# Nanobody mutations against a SHOCT domain-containing protein

The target is a SHOCT domain-containing protein from Pseudomonadota.

Target sequence: MPPPAVRDPGVNDRQTRQQERIGQGVRSGELTKEEAKDLAAEQRAIRKEERAYKSDGKLTGEERKDLHQDQNAASKDIYQGKHDAEKR

Starting nanobody, numbered sequentially: EVQLVESGGGQVETGGSLRLSCQASGSISSFYSMAWFRQRPGKEREFVATIKIRNGGTTYGSSVKGRFTISRDNAKSTVYLQMNSLKPEDTAVYYCYALGFGDESWGQGTQVTVSS

Computed backbone of the complex, before any changes:
Amino acid sequence: MPPPAVRDPGVNDRQTRQQERIGQGVRSGELTKEEAKDLAAEQRAIRKEERAYKSDGKLTGEERKDLHQDQNAASKDIYQGKHDAEKR
Amino acid sequence: EVQLVESGGGQVETGGSLRLSCQASGSISSFYSMAWFRQRPGKEREFVATIKIRNGGTTYGSSVKGRFTISRDNAKSTVYLQMNSLKPEDTAVYYCYALGFGDESWGQGTQVTVSS
């Protein structure tokens, strides 16, 4: 399910939400353990990218845009993992 | 534990061009992204450009957009930064950054000096 059409949350809030979605996918059986491991690794990469962008704890507009685009791709990967497990 | 070696830095006049290279010690095909950062004199390290390895998508810092181009050659395990229309404010140490899914690596940096 795509994110709601309300306020665009901050990068940290999106990271938390994606981890929650991955965990829920494992508990429901929609994600295999291997799919969840790969999705979690993607989330860790995005967190490391955010740290590399921050020099004083601030993000520029282009850095923030990049991180949100990364989370959009990660959200699609979670969605696809849940639907691919159903086809097995 | 991937080692990164930058090359191509040097001195150039305003309006000139340089091409930086960053060669990784192993395959980059499974990385999440590679990027260039720079640290200008007296300033904090700042983002310059990134390329996502999976799909080739790129993002640039606003001060370099339209002048710099990041690209990759997976067969050579190398990422490039083509820098055109160089300005004195582009003077900095440029760092290559590689981001895997479990770790990250930084190069030691290459100096770029743009004279007026």

All structures and binding effects described here are computed, and none has been measured.

## Thr50Asp + Lys52Asp

This mutant ranks far worse than the starting design and has no reliable docked position. In CDR2, Lys52 forms salt bridges with the target's Glu49, Asp66 and Asp70, while Thr50 grazes the same area. The aspartates probably turn attraction to this acidic cluster into repulsion.

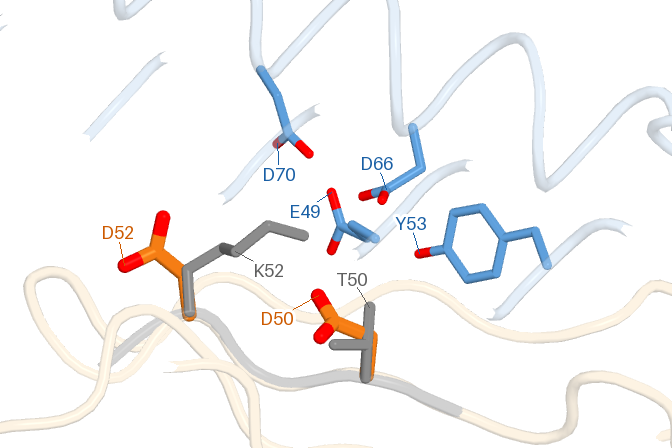
Lys52Asp + Thr50Asp on the earlier pose near target Glu49, Asp66 and Asp70, with old side chains gray, new ones orange and target residues blue. These views use one predicted model apiece and draw its polar contacts as dashes; some don't hold up in repeat predictions, and the text doesn't count them.

## Met34Val + Gly57Ala + Phe101Tyr + Asp103Ser

These mutations are predicted to improve binding, and the mutant becomes the best design so far. In CDR3, Tyr101 lies against target Ala41 and Glu42 as the phenylalanine did, and position 103 still only brushes target Lys48. Positions 34 and 57 make no lasting contact before or after. The contacts do not explain the gain.

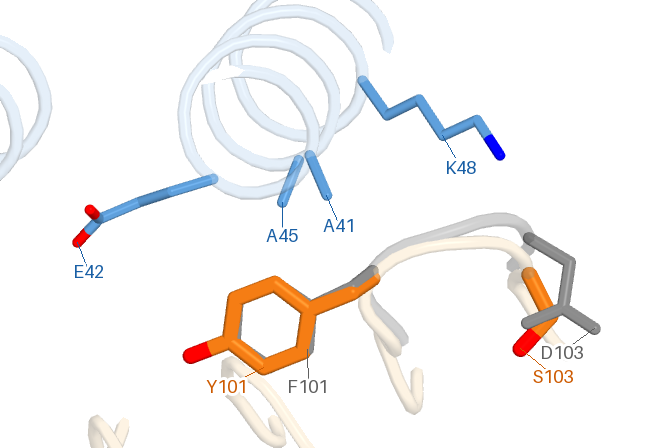
Phe101Tyr + Asp103Ser beside target Ala41, Glu42 and Lys48.

## Tyr32Lys + Arg54Lys + Gly100Leu + Tyr101Lys

The mutant is far inferior by the score, and its placement is uncertain. It gives up the rings of Tyr32, in CDR1, and Tyr101, which cover target Ala45 and Ile46, and Ala41 and Glu42, respectively. Lysines suit the nearby acids in charge but may replace that packing poorly. Leu100 could also crowd target Ala45, while position 54 stays positive.

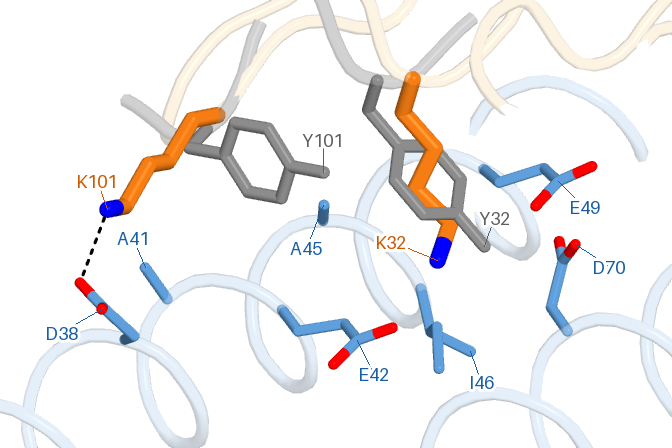
Tyr32Lys + Tyr101Lys near target Ala41, Glu42, Ala45 and Ile46.

## Tyr32Pro + Thr50Ser

This pair is predicted to weaken binding greatly, leaving no dependable pose. Thr50 has little contact to lose, so Tyr32Pro is the likelier cause. Proline removes the ring from target Ala45 and Ile46 and may distort CDR1.

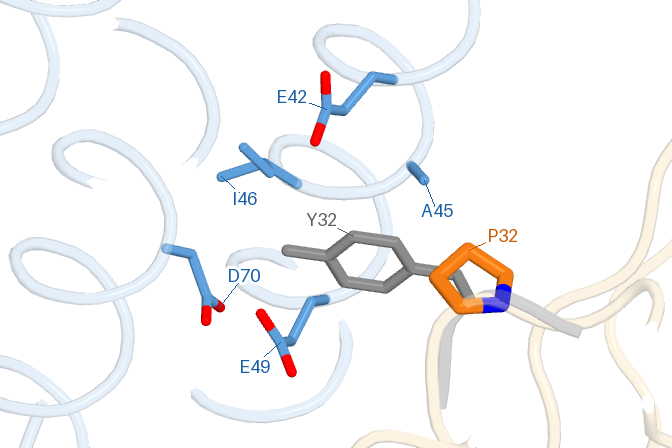
Tyr32Pro on the earlier pose near target Ala45 and Ile46.

## Tyr32Ala + Arg54Tyr + Thr59Glu + Tyr101Arg

Against the best design so far, this mutant ranks far worse. It does not dock convincingly. Both tyrosine rings go, along with the charge that pairs Arg54 with target Asp77. Thr59, which hydrogen-bonds to target Asp66, becomes an acid likely to repel it. The individual costs cannot be separated.

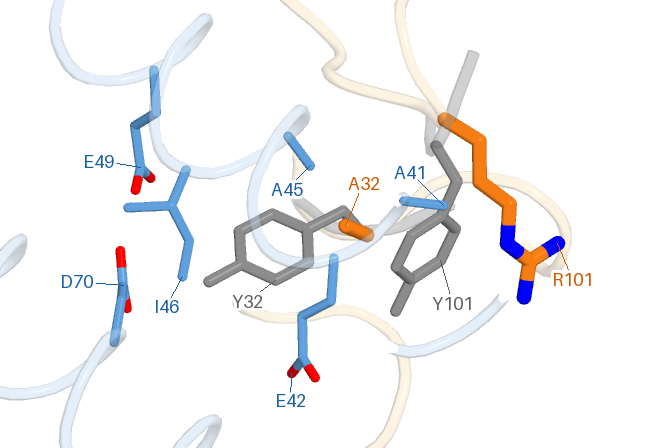
Tyr32Ala + Tyr101Arg on the earlier pose near target Ala41, Glu42, Ala45 and Ile46.

## Ser33Asp + Ser103Thr

The two mutations are predicted to impair binding severely, and no clear pose emerges. The serines only graze target Glu49 and Lys48, respectively. Threonine is a mild substitution, so the more plausible problem is the negative charge that Asp33 brings next to target Glu49.

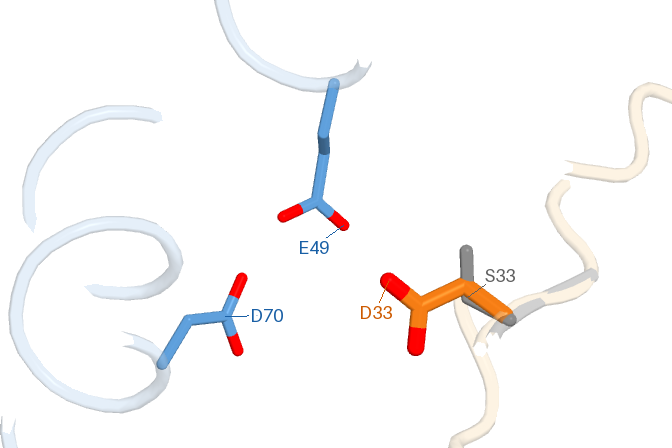
Ser33Asp on the earlier pose near target Glu49 and Asp70.

## Lys52Gln + Leu99Ile

By the score this mutant is far inferior, with no trustworthy pose. Glutamine can hydrogen-bond but cannot replace the salt bridges from Lys52 to the target's acidic cluster. Isoleucine branches closer to the backbone than Leu99 and may also fit differently against target Ala45, Lys48 and Glu49.

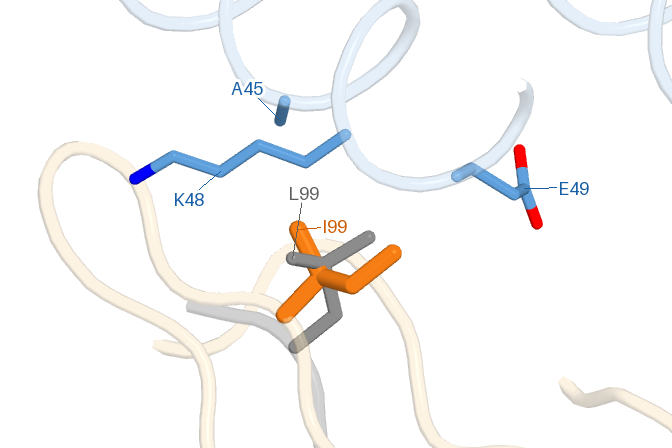
Leu99Ile beside target Ala45, Lys48 and Glu49.

## Tyr32Asp + Lys52Pro + Tyr97Glu + Leu99Ile

This mutant ranks worse than the best design so far. It docks at a different site, where Asp32 forms salt bridges with target Arg21 and Lys82, and Glu97 with target Arg17. Pro52 rests on target Gln24, and Ile99 on target Arg17 and Arg21. Losing the lysine and gaining acids probably steers the nanobody toward this basic surface, and the new salt bridges do not make up for the original interface.

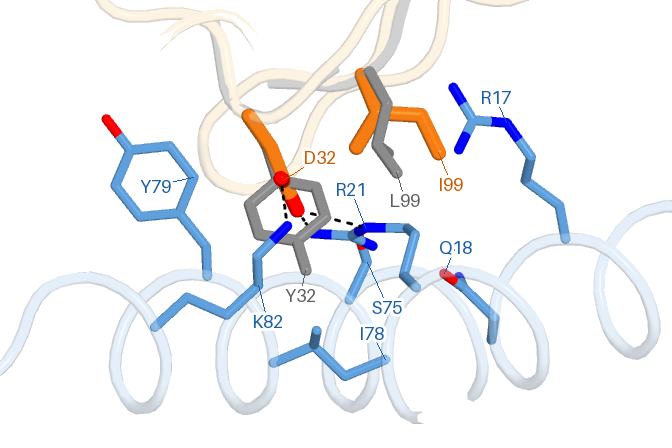
Tyr32Asp + Leu99Ile near target Arg17, Arg21, Tyr79 and Lys82, with the old binder laid onto the mutant's pose.

## Tyr97Glu + Leu99Glu

The paired glutamates are predicted to weaken binding sharply, and the docking becomes unreliable. Tyr97 covers target Ala52, while Leu99 lies on target Ala45, Lys48 and Glu49. Burying charges against the alanines and beside Glu49 probably costs more than any attraction to Lys48 returns.

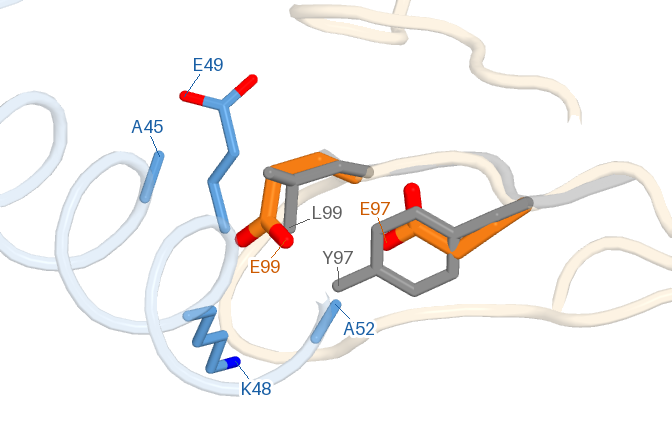
Leu99Glu + Tyr97Glu on the earlier pose near target Ala45, Lys48, Glu49 and Ala52.

## Leu99Ala + Gly102Tyr

This mutant is superior by the score and is carried forward as the best design so far. Ala99 only skims the target residues that leucine pressed against, while Tyr102 adds packing on target Ala41. Tyr32, though unchanged, gains contact with target Glu42, Glu49 and Asp70. Less bulk at 99 may let the loops settle closer, or the new ring may anchor CDR3; neither mutation is tested alone.

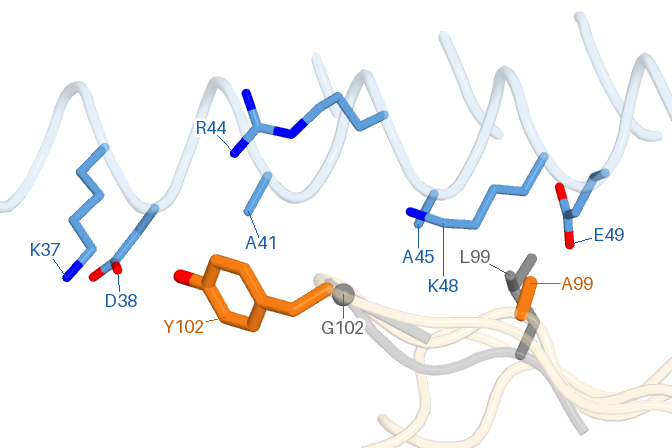
Leu99Ala + Gly102Tyr beside target Ala41, Ala45, Lys48 and Glu49.

## Phe31Leu + Arg54Lys + Thr58Ile + Ser103Gly

The mutant ranks about level with the best design so far and is not kept. Arg54 bridges to target Glu42 and Asp77, whereas lysine retains only the Asp77 pairing. Positions 31 and 58 have no lasting target contact, and 103 remains marginal, which fits the neutral result.

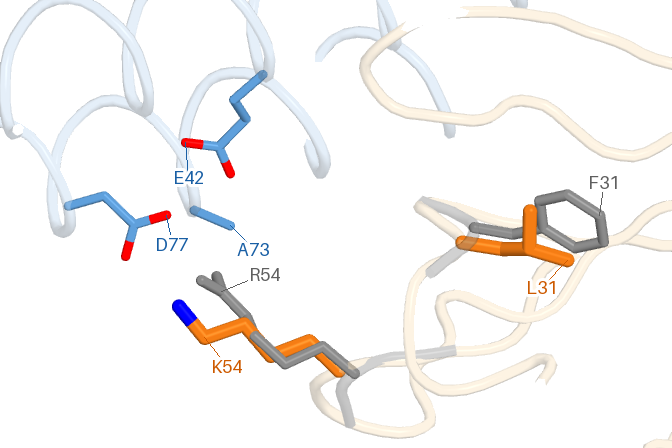
Arg54Lys + Phe31Leu with target Glu42, Ala73 and Asp77.

## Phe31Leu + Arg54Lys

On their own, these two mutations leave predicted binding essentially unchanged and are not adopted. Here Lys54 holds no steady target contact, and the backbone hydrogen bond from Gly100 to target Lys48 also disappears. That bond and the Arg54 salt bridges therefore seem to contribute little, at least while position 54 stays positive.

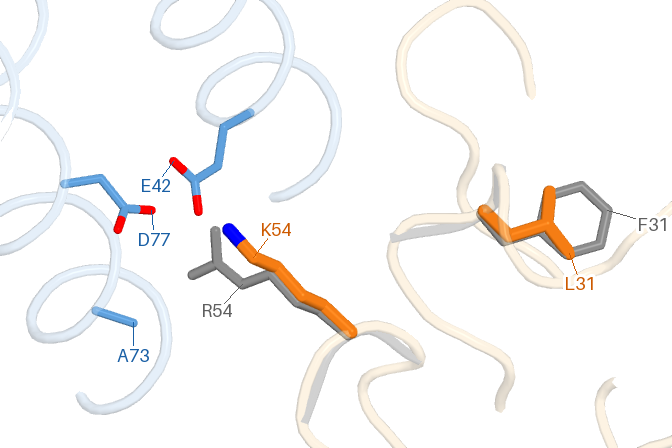
Arg54Lys + Phe31Leu near target Glu42 and Asp77.

## Ser33Arg + Tyr101Ser

This pair ranks far worse and yields no settled pose. In the best design so far, Ser33 hydrogen-bonds to target Glu49. Arginine complements that acid but may be too large for the space. Ser101 also lacks the ring that covers target Ala41 and Glu42, so either mutation could be responsible.

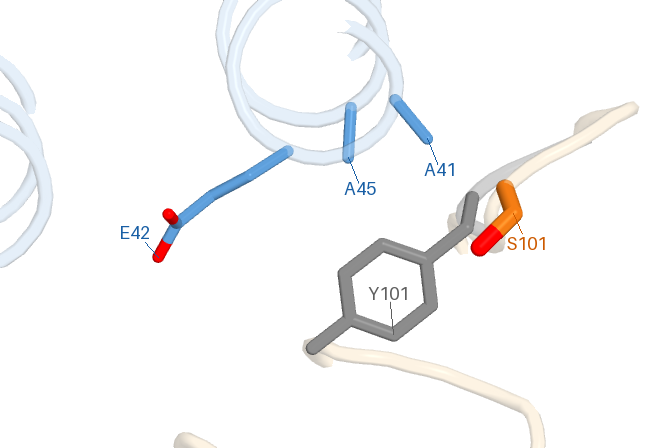
Tyr101Ser on the earlier pose near target Ala41, Glu42 and Ala45.

## Lys52Asp + Tyr101Pro

Binding is predicted to be much weaker for this mutant, which cannot be placed with confidence. Asp52 again sets a negative charge against target Glu49, Asp66 and Asp70. Proline at 101 removes aromatic packing and may bend CDR3 as well.

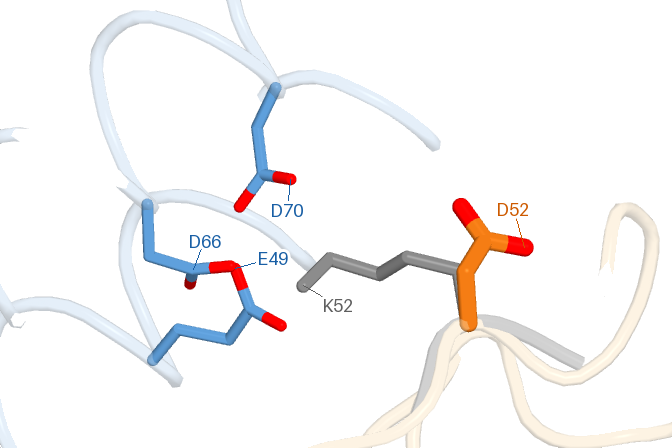
Lys52Asp on the earlier pose near target Glu49, Asp66 and Asp70.

## Tyr32Asn + Tyr101Trp + Tyr102Trp + Glu104Tyr

This combination is far inferior by the score and lacks a credible pose. Asparagine is probably too short to replace Tyr32, which spans target Glu42, Ala45, Ile46 and Glu49 and hydrogen-bonds to Asp70. Glu104Tyr removes a salt bridge to target Arg51, and adjacent tryptophans may crowd target Ala41.

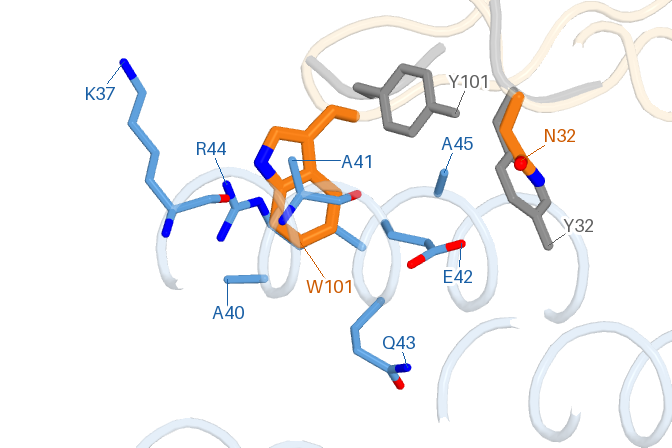
Tyr101Trp + Tyr32Asn on the earlier pose near target Ala41, Glu42 and Ala45.

## Ser33Asn + Lys52His + Arg54Tyr + Tyr101Trp

Together these mutations are predicted to impair binding heavily, with no well-defined docking. Histidine is shorter than lysine and mostly neutral, so CDR2 loses positive charge at both 52 and 54, facing the target's acids. Asn33 and Trp101 also add bulk near target Glu49 and Ala41, with effects that cannot be isolated.

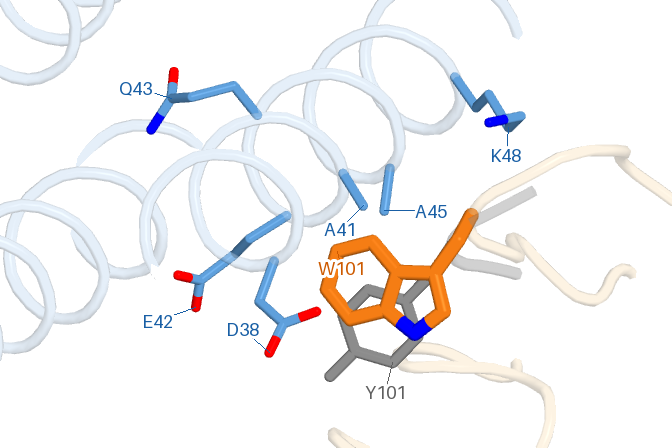
Tyr101Trp on the earlier pose near target Ala41, Glu42 and Ala45.

## Tyr97Lys + Ala99Tyr + Tyr101Ile + Glu104Asp

The mutant ranks far worse, and its pose is unresolved. Lys97 replaces a tyrosine that covers target Ala52 and hydrogen-bonds to the backbone of target Lys48. Tyr99 may overfill a space that accepts alanine or leucine. Ile101 gives up a ring, and the shorter Asp104 may not reach target Arg51.

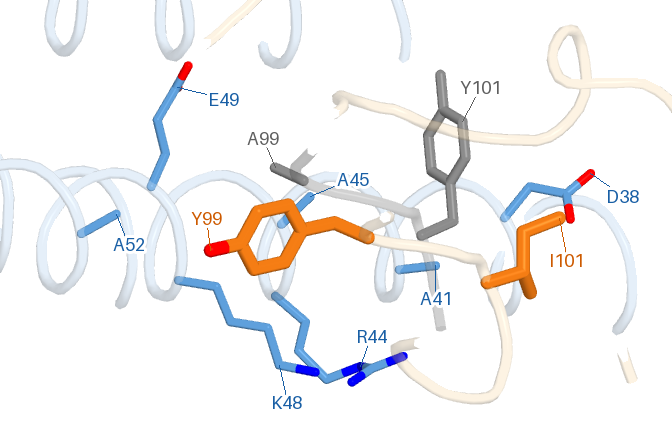
Tyr101Ile + Ala99Tyr near target Ala41, Ala45, Lys48 and Glu49.

## The resulting design and the target's preferences

The best design overall carries Met34Val + Gly57Ala + Leu99Ala + Phe101Tyr + Gly102Tyr + Asp103Ser. It ranks far better than the start, and its predicted interface is moderately confident.

Final sequence: EVQLVESGGGQVETGGSLRLSCQASGSISSFYSVAWFRQRPGKEREFVATIKIRNGATTYGSSVKGRFTISRDNAKSTVYLQMNSLKPEDTAVYYCYAAGYYSESWGQGTQVTVSS

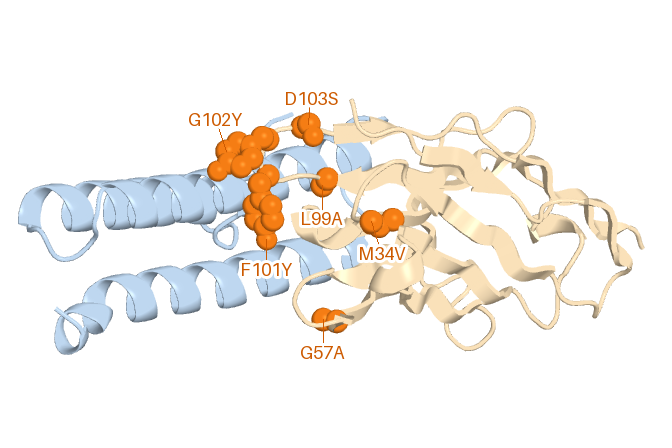
The final complex, with the target pale blue, the nanobody pale orange and side chains that differ from the start as orange spheres.

The predictions favor lysine at binder position 52, facing target Glu49, Asp66 and Asp70, with small hydroxyl-bearing residues at 33 and 59 to hydrogen-bond to Glu49 and Asp66. Position 54 accepts arginine or lysine. Binder Glu104 supplies the opposite charge for target Arg51.

They also favor aromatic rings along the target's exposed helical surface: Tyr32 over Ala45 and Ile46, Tyr101 and Tyr102 at Ala41, and Tyr97 at Ala52. Alanine at 99 does well alongside Tyr102. The framework's Phe37, Phe47 and Trp106 extend the packing around target Ala52 and Tyr53, although no mutant tests them.

Every mutant that replaces the binder's Tyr32, Lys52 or Tyr97 ranks lower, always with other mutations present. On that evidence, the predictions favor keeping those residues, holding 101 to tyrosine or phenylalanine, and avoiding new acids at 33, 50, 52, 59 and 99, which face the target's own negative charges.